# Designing a minibinder against the sheet edge of a ParM domain protein

An exposed β-strand presents backbone amides and carbonyls that water already satisfies. A binder must replace those hydrogen bonds with its own while fitting side chains against the surfaces on either side. This was the problem posed by the target here, a plasmid segregation protein ParM domain-containing protein from Enterobacterales, whose site combined a strand edge with hydrophobic patches and charged loops. All structures and effects on binding were computed, and none was tested by experiment.

Target sequence: MTRADEIEDIASFESSLVIDLGGTTLDVASITGQLEQISKVKGFDRIGCSIVYDEISRYLESEKLNTSNAYIHHLVDNRHDKSALKVAEDKRDGVFDAVNSAVQKLQSKVIRAVTQVEERPHNVFFLVGEVHISSKQLFVNILKRLKLSW

Starting minibinder, 79 residues: MVIFIAGNYVEIAELGRRRRIEVNGWTRESVRRVMREFLEFLREALEDEREKGELNRRVVLNYANAYRILYRLLLRRAQ

A model of the two together, with the target as the first chain:
């Protein structure tokens, strides 16, 4: 049983992590390297982009503001620049905080779920649908946790 | 290797190289084009590893695995 070198080779390149963030579910799969065997699959119901839209929508509604998906998309896209938010001055701070809190909540849930599946993948595939919840920042944060660079 | 797959593009990063491949709709033809560009990216990354004296069997197999996985993922979008 002299497979140490081959075992090291397998371990050093075999894992790929596929992260599919949908509207209502997150699917994470770890795929074993050259054999292309799925080693772990985990679905997470109620982790999805809708968390962000639902929380922001509830806040906007409580402030009697526009709750359209297009408006929420604008808020999420510009969440790093408070002055770029198209909102009345007296509501700007509250909206800014609510949007960033919702996004951070999604990011924390995704990062926690991903690390349950694989800690040190060699390849990461991050899939998003048509809903754009600032996925690049989330992607960068996930990569930092997995000790990969973008 | 890190790959971000969106509705209208694929972005790939490895060894300080980054490539963004724009896509106008997911069809079998656009998938073939993306895979062709990805193969070109992989060849460049392999040359970087070779120049650094770091090219070995593990690197080649890992890139081949990434190629196959990306192909499968993109084919699902084209169907």
């Amino acid at each position: 049983m002299t497979r140490a070198d081959e075992i090291e080779d397998i371990a050093s390149f075999e894992s790929s992590l596929v992260i599919d963030l949908g509207g209502t579910t997150l699917d994470v799969a770890s795929i074993t390297g050259q054999l292309e065997q799925i080693s772990k699959v985990k679905g997470f119901d109620r982790i999805g982009c809708s968390i962000v839209y639902d929380e922001i929508s509830r806040y906007l509604e409580s402030e009697k503001l526009n709750t359209s998906n297009a408006y929420i998309h604008h808020l999420v896209d510009n969440r790093h620049d408070k002055s770029a938010l198209k909102v009345a001055e007296d509501k700007r701070d509250g909206v800014f905080d609510a949007v960033n809190s919702a996004v951070q909540k999604l990011q924390s849930k995704v990062i926690r779920a991903v690390t349950q599946v694989e800690e040190r993948p060699h390849n990461v595939f991050f899939l998003v649908g048509e809903v754009h919840i600032s996925s690049k920042q989330l992607f960068v944060n996930i990569l930092k946790r997995l000790k990969l660079s973008w | 290797m890190v790959i971000f797959i969106a509705g209208n593009y694929v972005e790939i990063a490895e060894l300080g190289r980054r490539r963004r491949i724009e896509v106008n709709g997911w069809t079998r033809e656009s998938v073939r084009r993306v895979m062709r560009e990805f193969l070109e990216f992989l060849r460049e990354a392999l040359e970087d590893e070779r120049e650094k004296g770091e090219l070995n069997r593990r690197v080649v197999l890992n890139y081949a695995n990434a190629y196959r996985i990306l192909y499968r993922l993109l084919l699902r979008r084209a169907q």

In the starting model, the binder's first strand paired with the target's backbone through Met1, Ile3 and Ile5, which hydrogen-bonded along target His122, Val124, Phe126 and Val128. On one side, binder Val2 and Phe4 faced a patch that included target Phe139 and Trp150. On the other, the binder's second helix covered target Phe125 and Leu127. A script chose the mutations and applied each set to the running best, initially the starting design. Mutated positions always refer to the binder.

## The sheet and the helix beside it

The first design carried Ile12→Leu and was predicted to be an equivalent binder. Ile12, on the second strand, only grazed target Trp150, and leucine made no persistent target contact. Exchanging hydrophobic isomers at so peripheral a position probably changed little, and the starting design remained the running best.

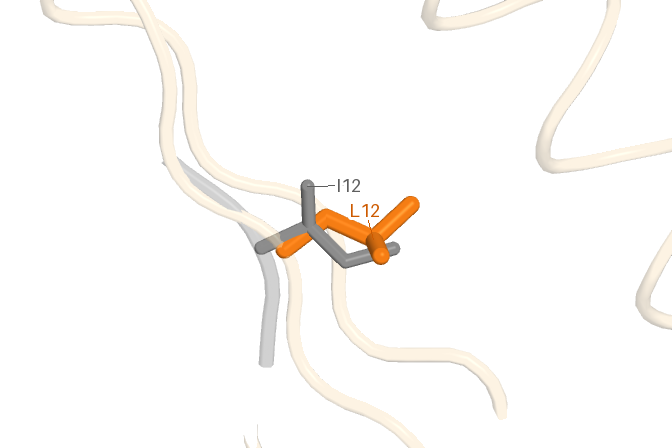
Ile12→Leu, with no target residue near enough to draw; close-ups show the old side chain in gray, the new one in orange and target residues in blue. Dashes in these pictures mark polar contacts in a single prediction; some don't hold up in repeat predictions, and the text doesn't count them.

Introduced together, Glu11→Leu, Ile69→Val and Arg77→Asn were a setback for predicted binding and were dropped. Leu11 still lay against target Trp150 but could not form glutamate's salt bridge with target Lys136. On the helix, Val69 kept isoleucine's contacts with target Ile31 and Phe125, while the shorter Asn77 lost arginine's hydrogen bond to the backbone of target Val128. The missing polar interactions were plausible causes, although no single mutation could be blamed.

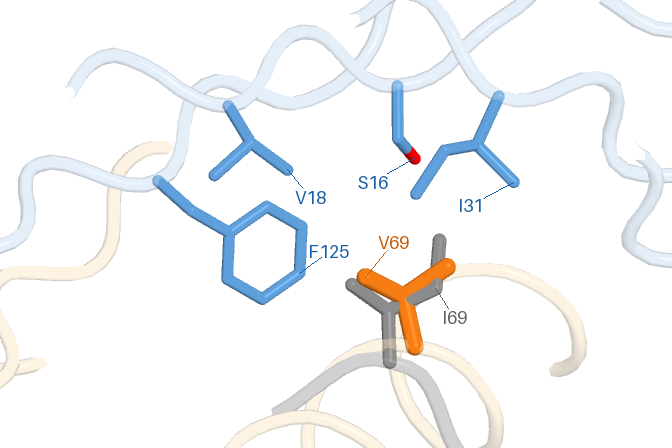
Ile69→Val beside target Ser16, Val18, Ile31 and Phe125.

The binder with Phe4→Ile roughly matched the running best in the predictions and was not adopted. Isoleucine retained contact with target Phe126 and Val128, gave up Ser135, Lys136 and Phe139, and reached Trp150. A sizeable aliphatic side chain apparently served about as well here as an aromatic ring.

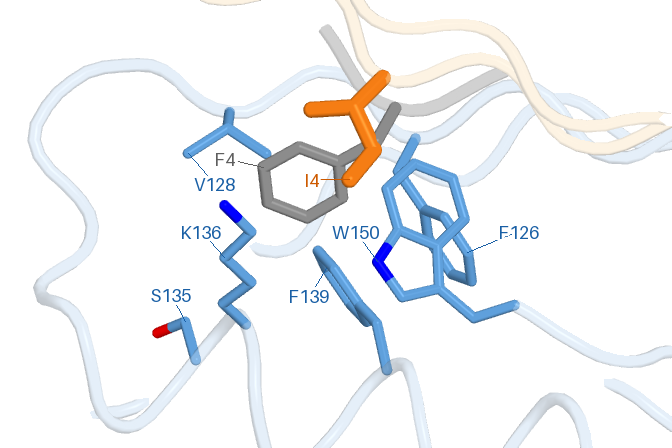
Phe4→Ile among target Phe126, Val128, Ser135, Lys136, Phe139 and Trp150.

For Leu61→Ala, the computed verdict was an equivalent binder, so leucine stayed. Both side chains made only glancing contact with target Gln34, suggesting that leucine's bulk contributed little at this helix position.

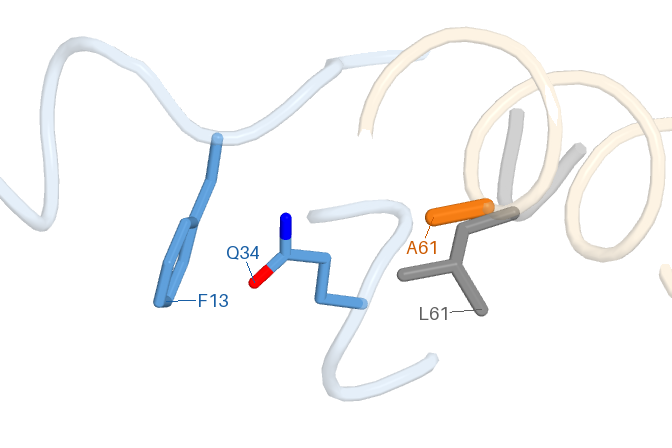
Leu61→Ala near target Phe13 and Gln34.

Arg72→His was a neutral change for modeled binding and was left behind. Further along the same helix, arginine had merely brushed target Glu36, and histidine had no lasting partner. The opposite charges had not formed a steady salt bridge, so there was probably little to lose.

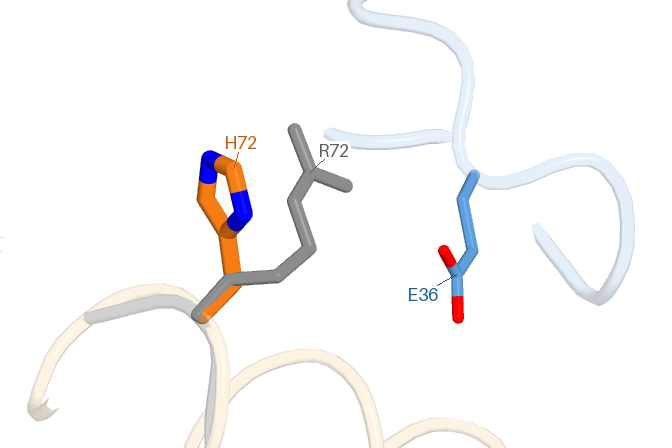
Arg72→His near target Glu36.

## The aromatic patch and the acidic rim

The binder with Phe4→Tyr and Leu61→Arg was predicted to outbind the running best, and both mutations were carried forward. Tyrosine kept the ring against target Phe126, Ser135 and Phe139, trading contacts with Val128 and Lys136 for one with Trp150. Where Leu61 had hardly met the target, arginine packed against target Glu14 and formed a salt bridge with it. Binder Arg58 and Asn62 also came to rest on Glu14. A long, positive side chain suited this acidic rim, though its contribution could not be separated from the tyrosine's.

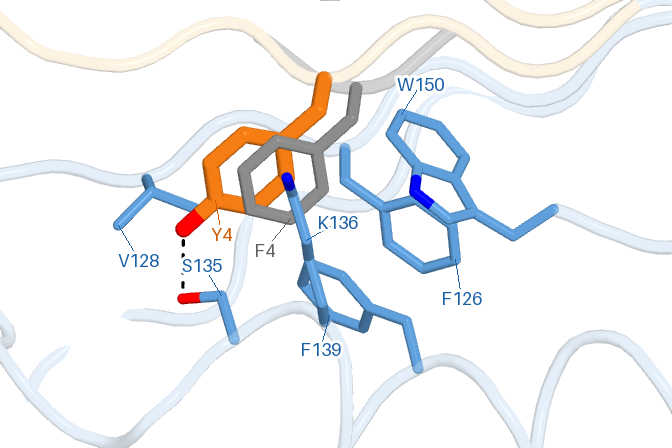
Phe4→Tyr among target Phe126, Val128, Ser135, Lys136, Phe139 and Trp150.

The next design combined Tyr4→Ala with Asn62→Ile. Its predicted verdict was a severely impaired binder, and it was discarded. Alanine touched only target Phe139, leaving the ring's other partners behind. On the helix, Ile62 preserved contacts with target Glu14 and His122 and a backbone hydrogen bond to Asn123, but lost the additional bond made by asparagine's side chain. The whole binder shifted, and its Met1 also lost a hydrogen bond to target Asn123. The emptied patch, the missing amide or both could have been responsible.

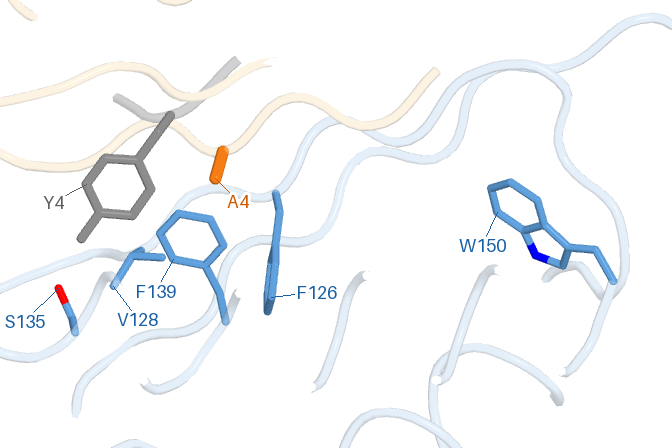
Tyr4→Ala among target Phe126, Val128, Ser135, Phe139 and Trp150.

Introducing Glu11→Pro, Arg58→Lys and Asn65→Ser was a large setback for predicted binding, and the set was rejected. Previously, Glu11 had engaged target Lys136 and Trp150, Arg58 had formed a salt bridge with target Asp9 and lain against Glu14, and Asn65 had rested on target Gly33. The variant could not be placed reliably on the target, so its new contacts were unknown. Proline lacks an amide hydrogen and may have disrupted the second strand, but the other two mutations were not ruled out.

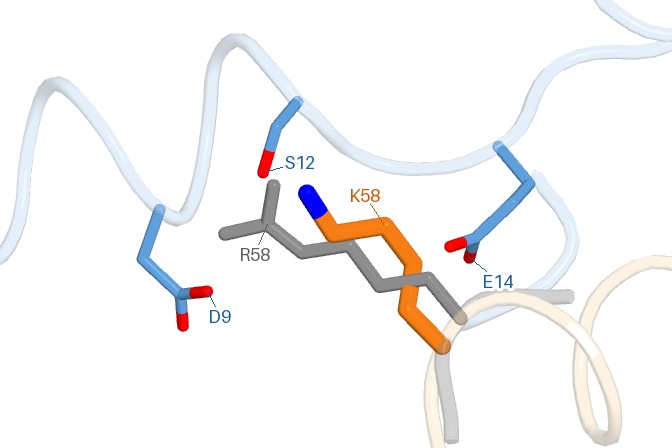
Arg58→Lys near target Asp9, Ser12 and Glu14, with the variant laid onto the earlier design's pose.

With Arg20→Gln, the binder was expected to match the running best, which stayed unchanged. Arg20, on the third strand, sat near the like charge of target Lys136, whereas glutamine had no regular target contact. Removing that apparent repulsion brought no clear benefit, perhaps because water already screened it.

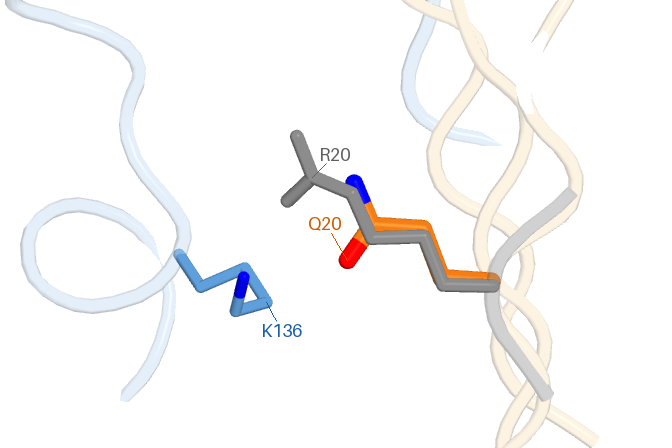
Arg20→Gln near target Lys136.

The Val2→Ala variant was predicted to be an improved binder and became the running best. Valine had packed against target Phe126, Leu143, Leu148 and Trp150; alanine kept only Leu143 and Trp150. Across the sheet, however, binder Leu73 regained contact with target Val18, and binder Arg77 recovered its hydrogen bond to the target's Val128 backbone. Both had lapsed in the Tyr4/Arg61 design. The smaller side chain may have let the binder settle more comfortably, despite the local loss of contact.

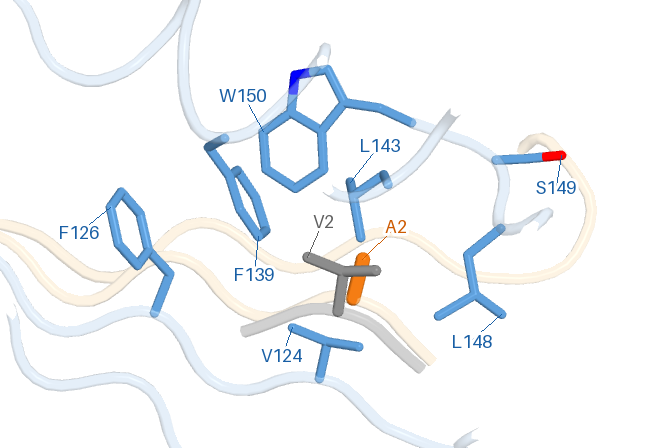
Val2→Ala among target Val124, Phe126, Phe139, Leu143, Leu148, Ser149 and Trp150.

Ile12→Met proved neutral for computed binding and was not retained. Like isoleucine, methionine only skimmed target Trp150. Together with the earlier leucine variant, this suggested that the position was largely indifferent to hydrophobic side-chain shape.

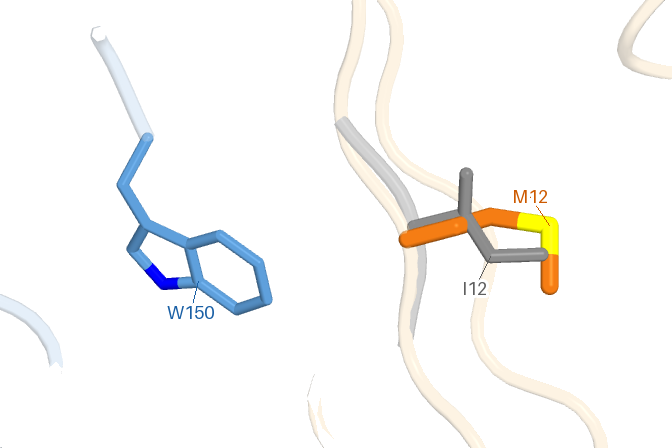
Ile12→Met near target Trp150.

## Along the paired strand and its flanks

The binder with Ala66→Gln underperformed the running best in the predictions and was set aside. Alanine, on the second helix, had made slight contact with target Asn123 and Phe125. Glutamine packed on both and hydrogen-bonded to Asn123, so the contacts alone did not explain the decline. Fitting and desolvating a long polar side chain may have cost more than the bond returned.

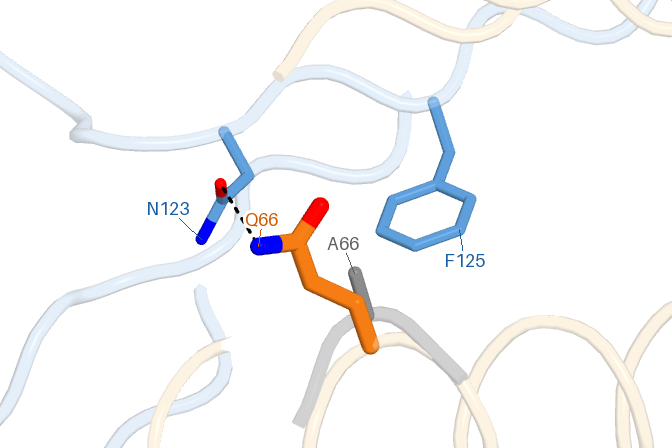
Ala66→Gln beside target Asn123 and Phe125.

For Gly7→Pro, Ala13→Gly and Ala66→Asn together, the modeled verdict was an improved binder, and all three were carried forward. In the loop after the first strand, glycine had scarcely reached target Val128, while proline packed against Val128, Gly129 and Glu130 and may also have stiffened the turn. Gly13 gave up most of alanine's contact with target Trp150. Asn66 made the same kinds of contact with target Asn123 and Phe125 as glutamine had. Its shorter side chain may have fitted better, or the accompanying mutations may have outweighed a cost.

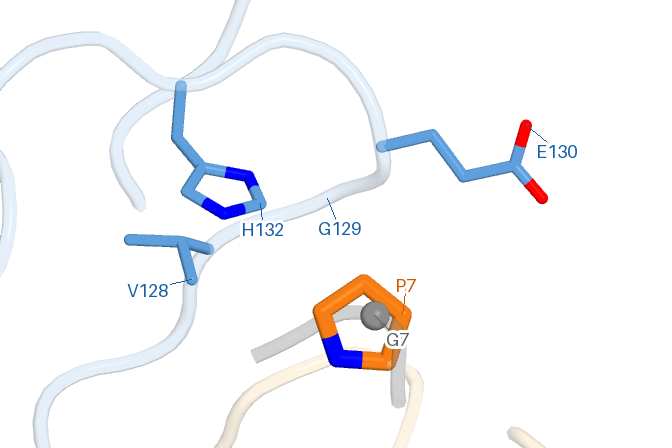
Gly7→Pro beside target Val128, Gly129, Glu130 and His132.

The pair Arg18→Tyr and Arg57→Tyr set predicted binding back and was not kept. Tyr18 preserved arginine's packing on target Trp150 and removed a positive charge near target Lys136. On the helix, Tyr57 exchanged a salt bridge with target Asp9 for packing on target Ile10. Binder Arg61, which by then also paired with Asp9, lost that bridge too. Weaker charge pairing at the rim was a reasonable explanation, although neither mutation was tried alone.

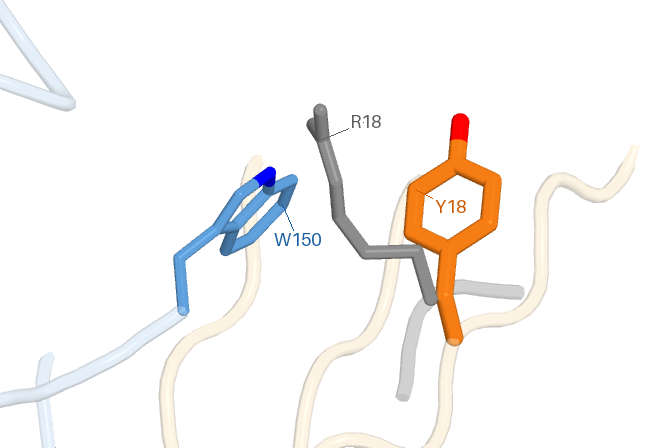
Arg18→Tyr beside target Trp150.

The binder with Ile5→Tyr, Tyr9→Asp and Arg57→Pro was predicted to fall far short of the running best and was dropped. Tyr5 maintained isoleucine's backbone pairing and its packing on target Leu127. Asp9, on the binder's second strand, lost tyrosine's faint contact with target Lys136. Pro57 made no steady contact, and the salt bridges from binder positions 57 and 61 to the target's Asp9 disappeared. Beyond those losses, proline could have distorted the helix, and the ring at position 5 could have crowded the interface.

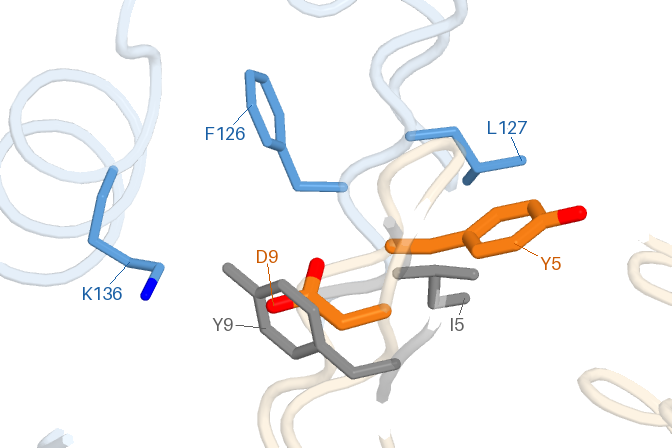
Ile5→Tyr and Tyr9→Asp with target Phe126, Leu127 and Lys136.

The design with Ile5→Phe and Ile69→Tyr was predicted to be a greatly impaired binder and was rejected. Phe5 kept the strand pairing and target Leu127 while adding packing on target Phe125 and Phe126. Tyr69 added target Val18 to isoleucine's partners, Leu35 and Phe125. Meanwhile, binder Leu73 lost Val18, binder Asn66 stopped packing on target Asn123, and binder Arg61 lost its bridge to target Asp9. Two rings on this face may have displaced their neighbors, though the individual effects were unresolved.

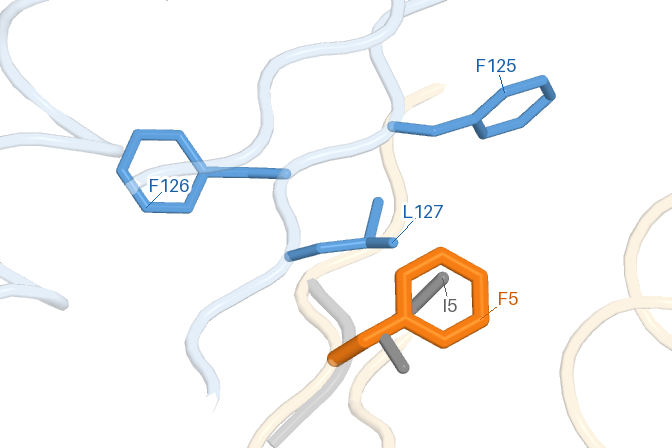
Ile5→Phe against target Phe125, Phe126 and Leu127.

## The assembled interface

The best design overall carried Val2→Ala, Phe4→Tyr, Gly7→Pro, Ala13→Gly, Leu61→Arg and Ala66→Asn. It was predicted to bind far better than the starting design, with a confidently modeled interface.

Final sequence: MAIYIAPNYVEIGELGRRRRIEVNGWTRESVRRVMREFLEFLREALEDEREKGELNRRVVRNYANNYRILYRLLLRRAQ

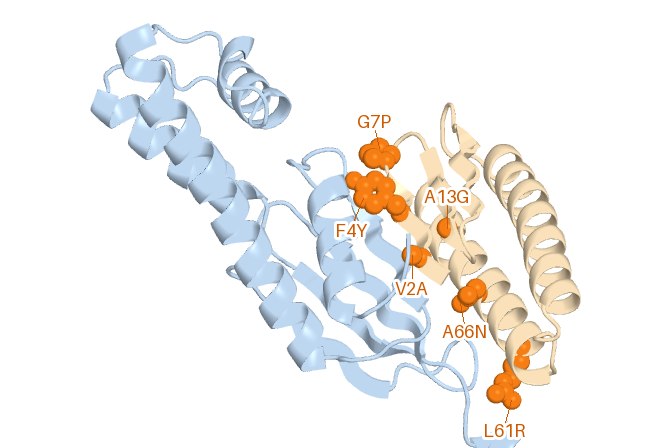
The final complex, with the target in pale blue, the binder in pale orange and side chains that differ from the start as orange spheres.

The predictions favored a binder that paired with the target's strand edge through positions 1, 3 and 5. Facing target Phe139 and Trp150, they favored a small alanine at position 2 and a substantial hydrophobic or aromatic side chain at position 4. Over target Phe125 and Leu127, the best design retained aliphatic Ile3, Ile5, Ile69 and Leu73.

Around this core, the favored arrangement placed binder Arg57 and Arg61 at target Asp9, binder Glu11 at target Lys136, binder Asn62 and Asn66 at target Asn123, and binder Pro7 against the loop after target Val128. Support for these choices came from combined mutations. Binder positions 12, 20 and 72 tolerated the substitutions tried.

The clearest single change to avoid was glutamine at position 66. With less certainty about individual blame, the predictions also disfavored aromatic rings at positions 5 and 69, alanine at position 4, proline within the second strand or helix, and loss of the salt bridges to target Asp9 and Lys136.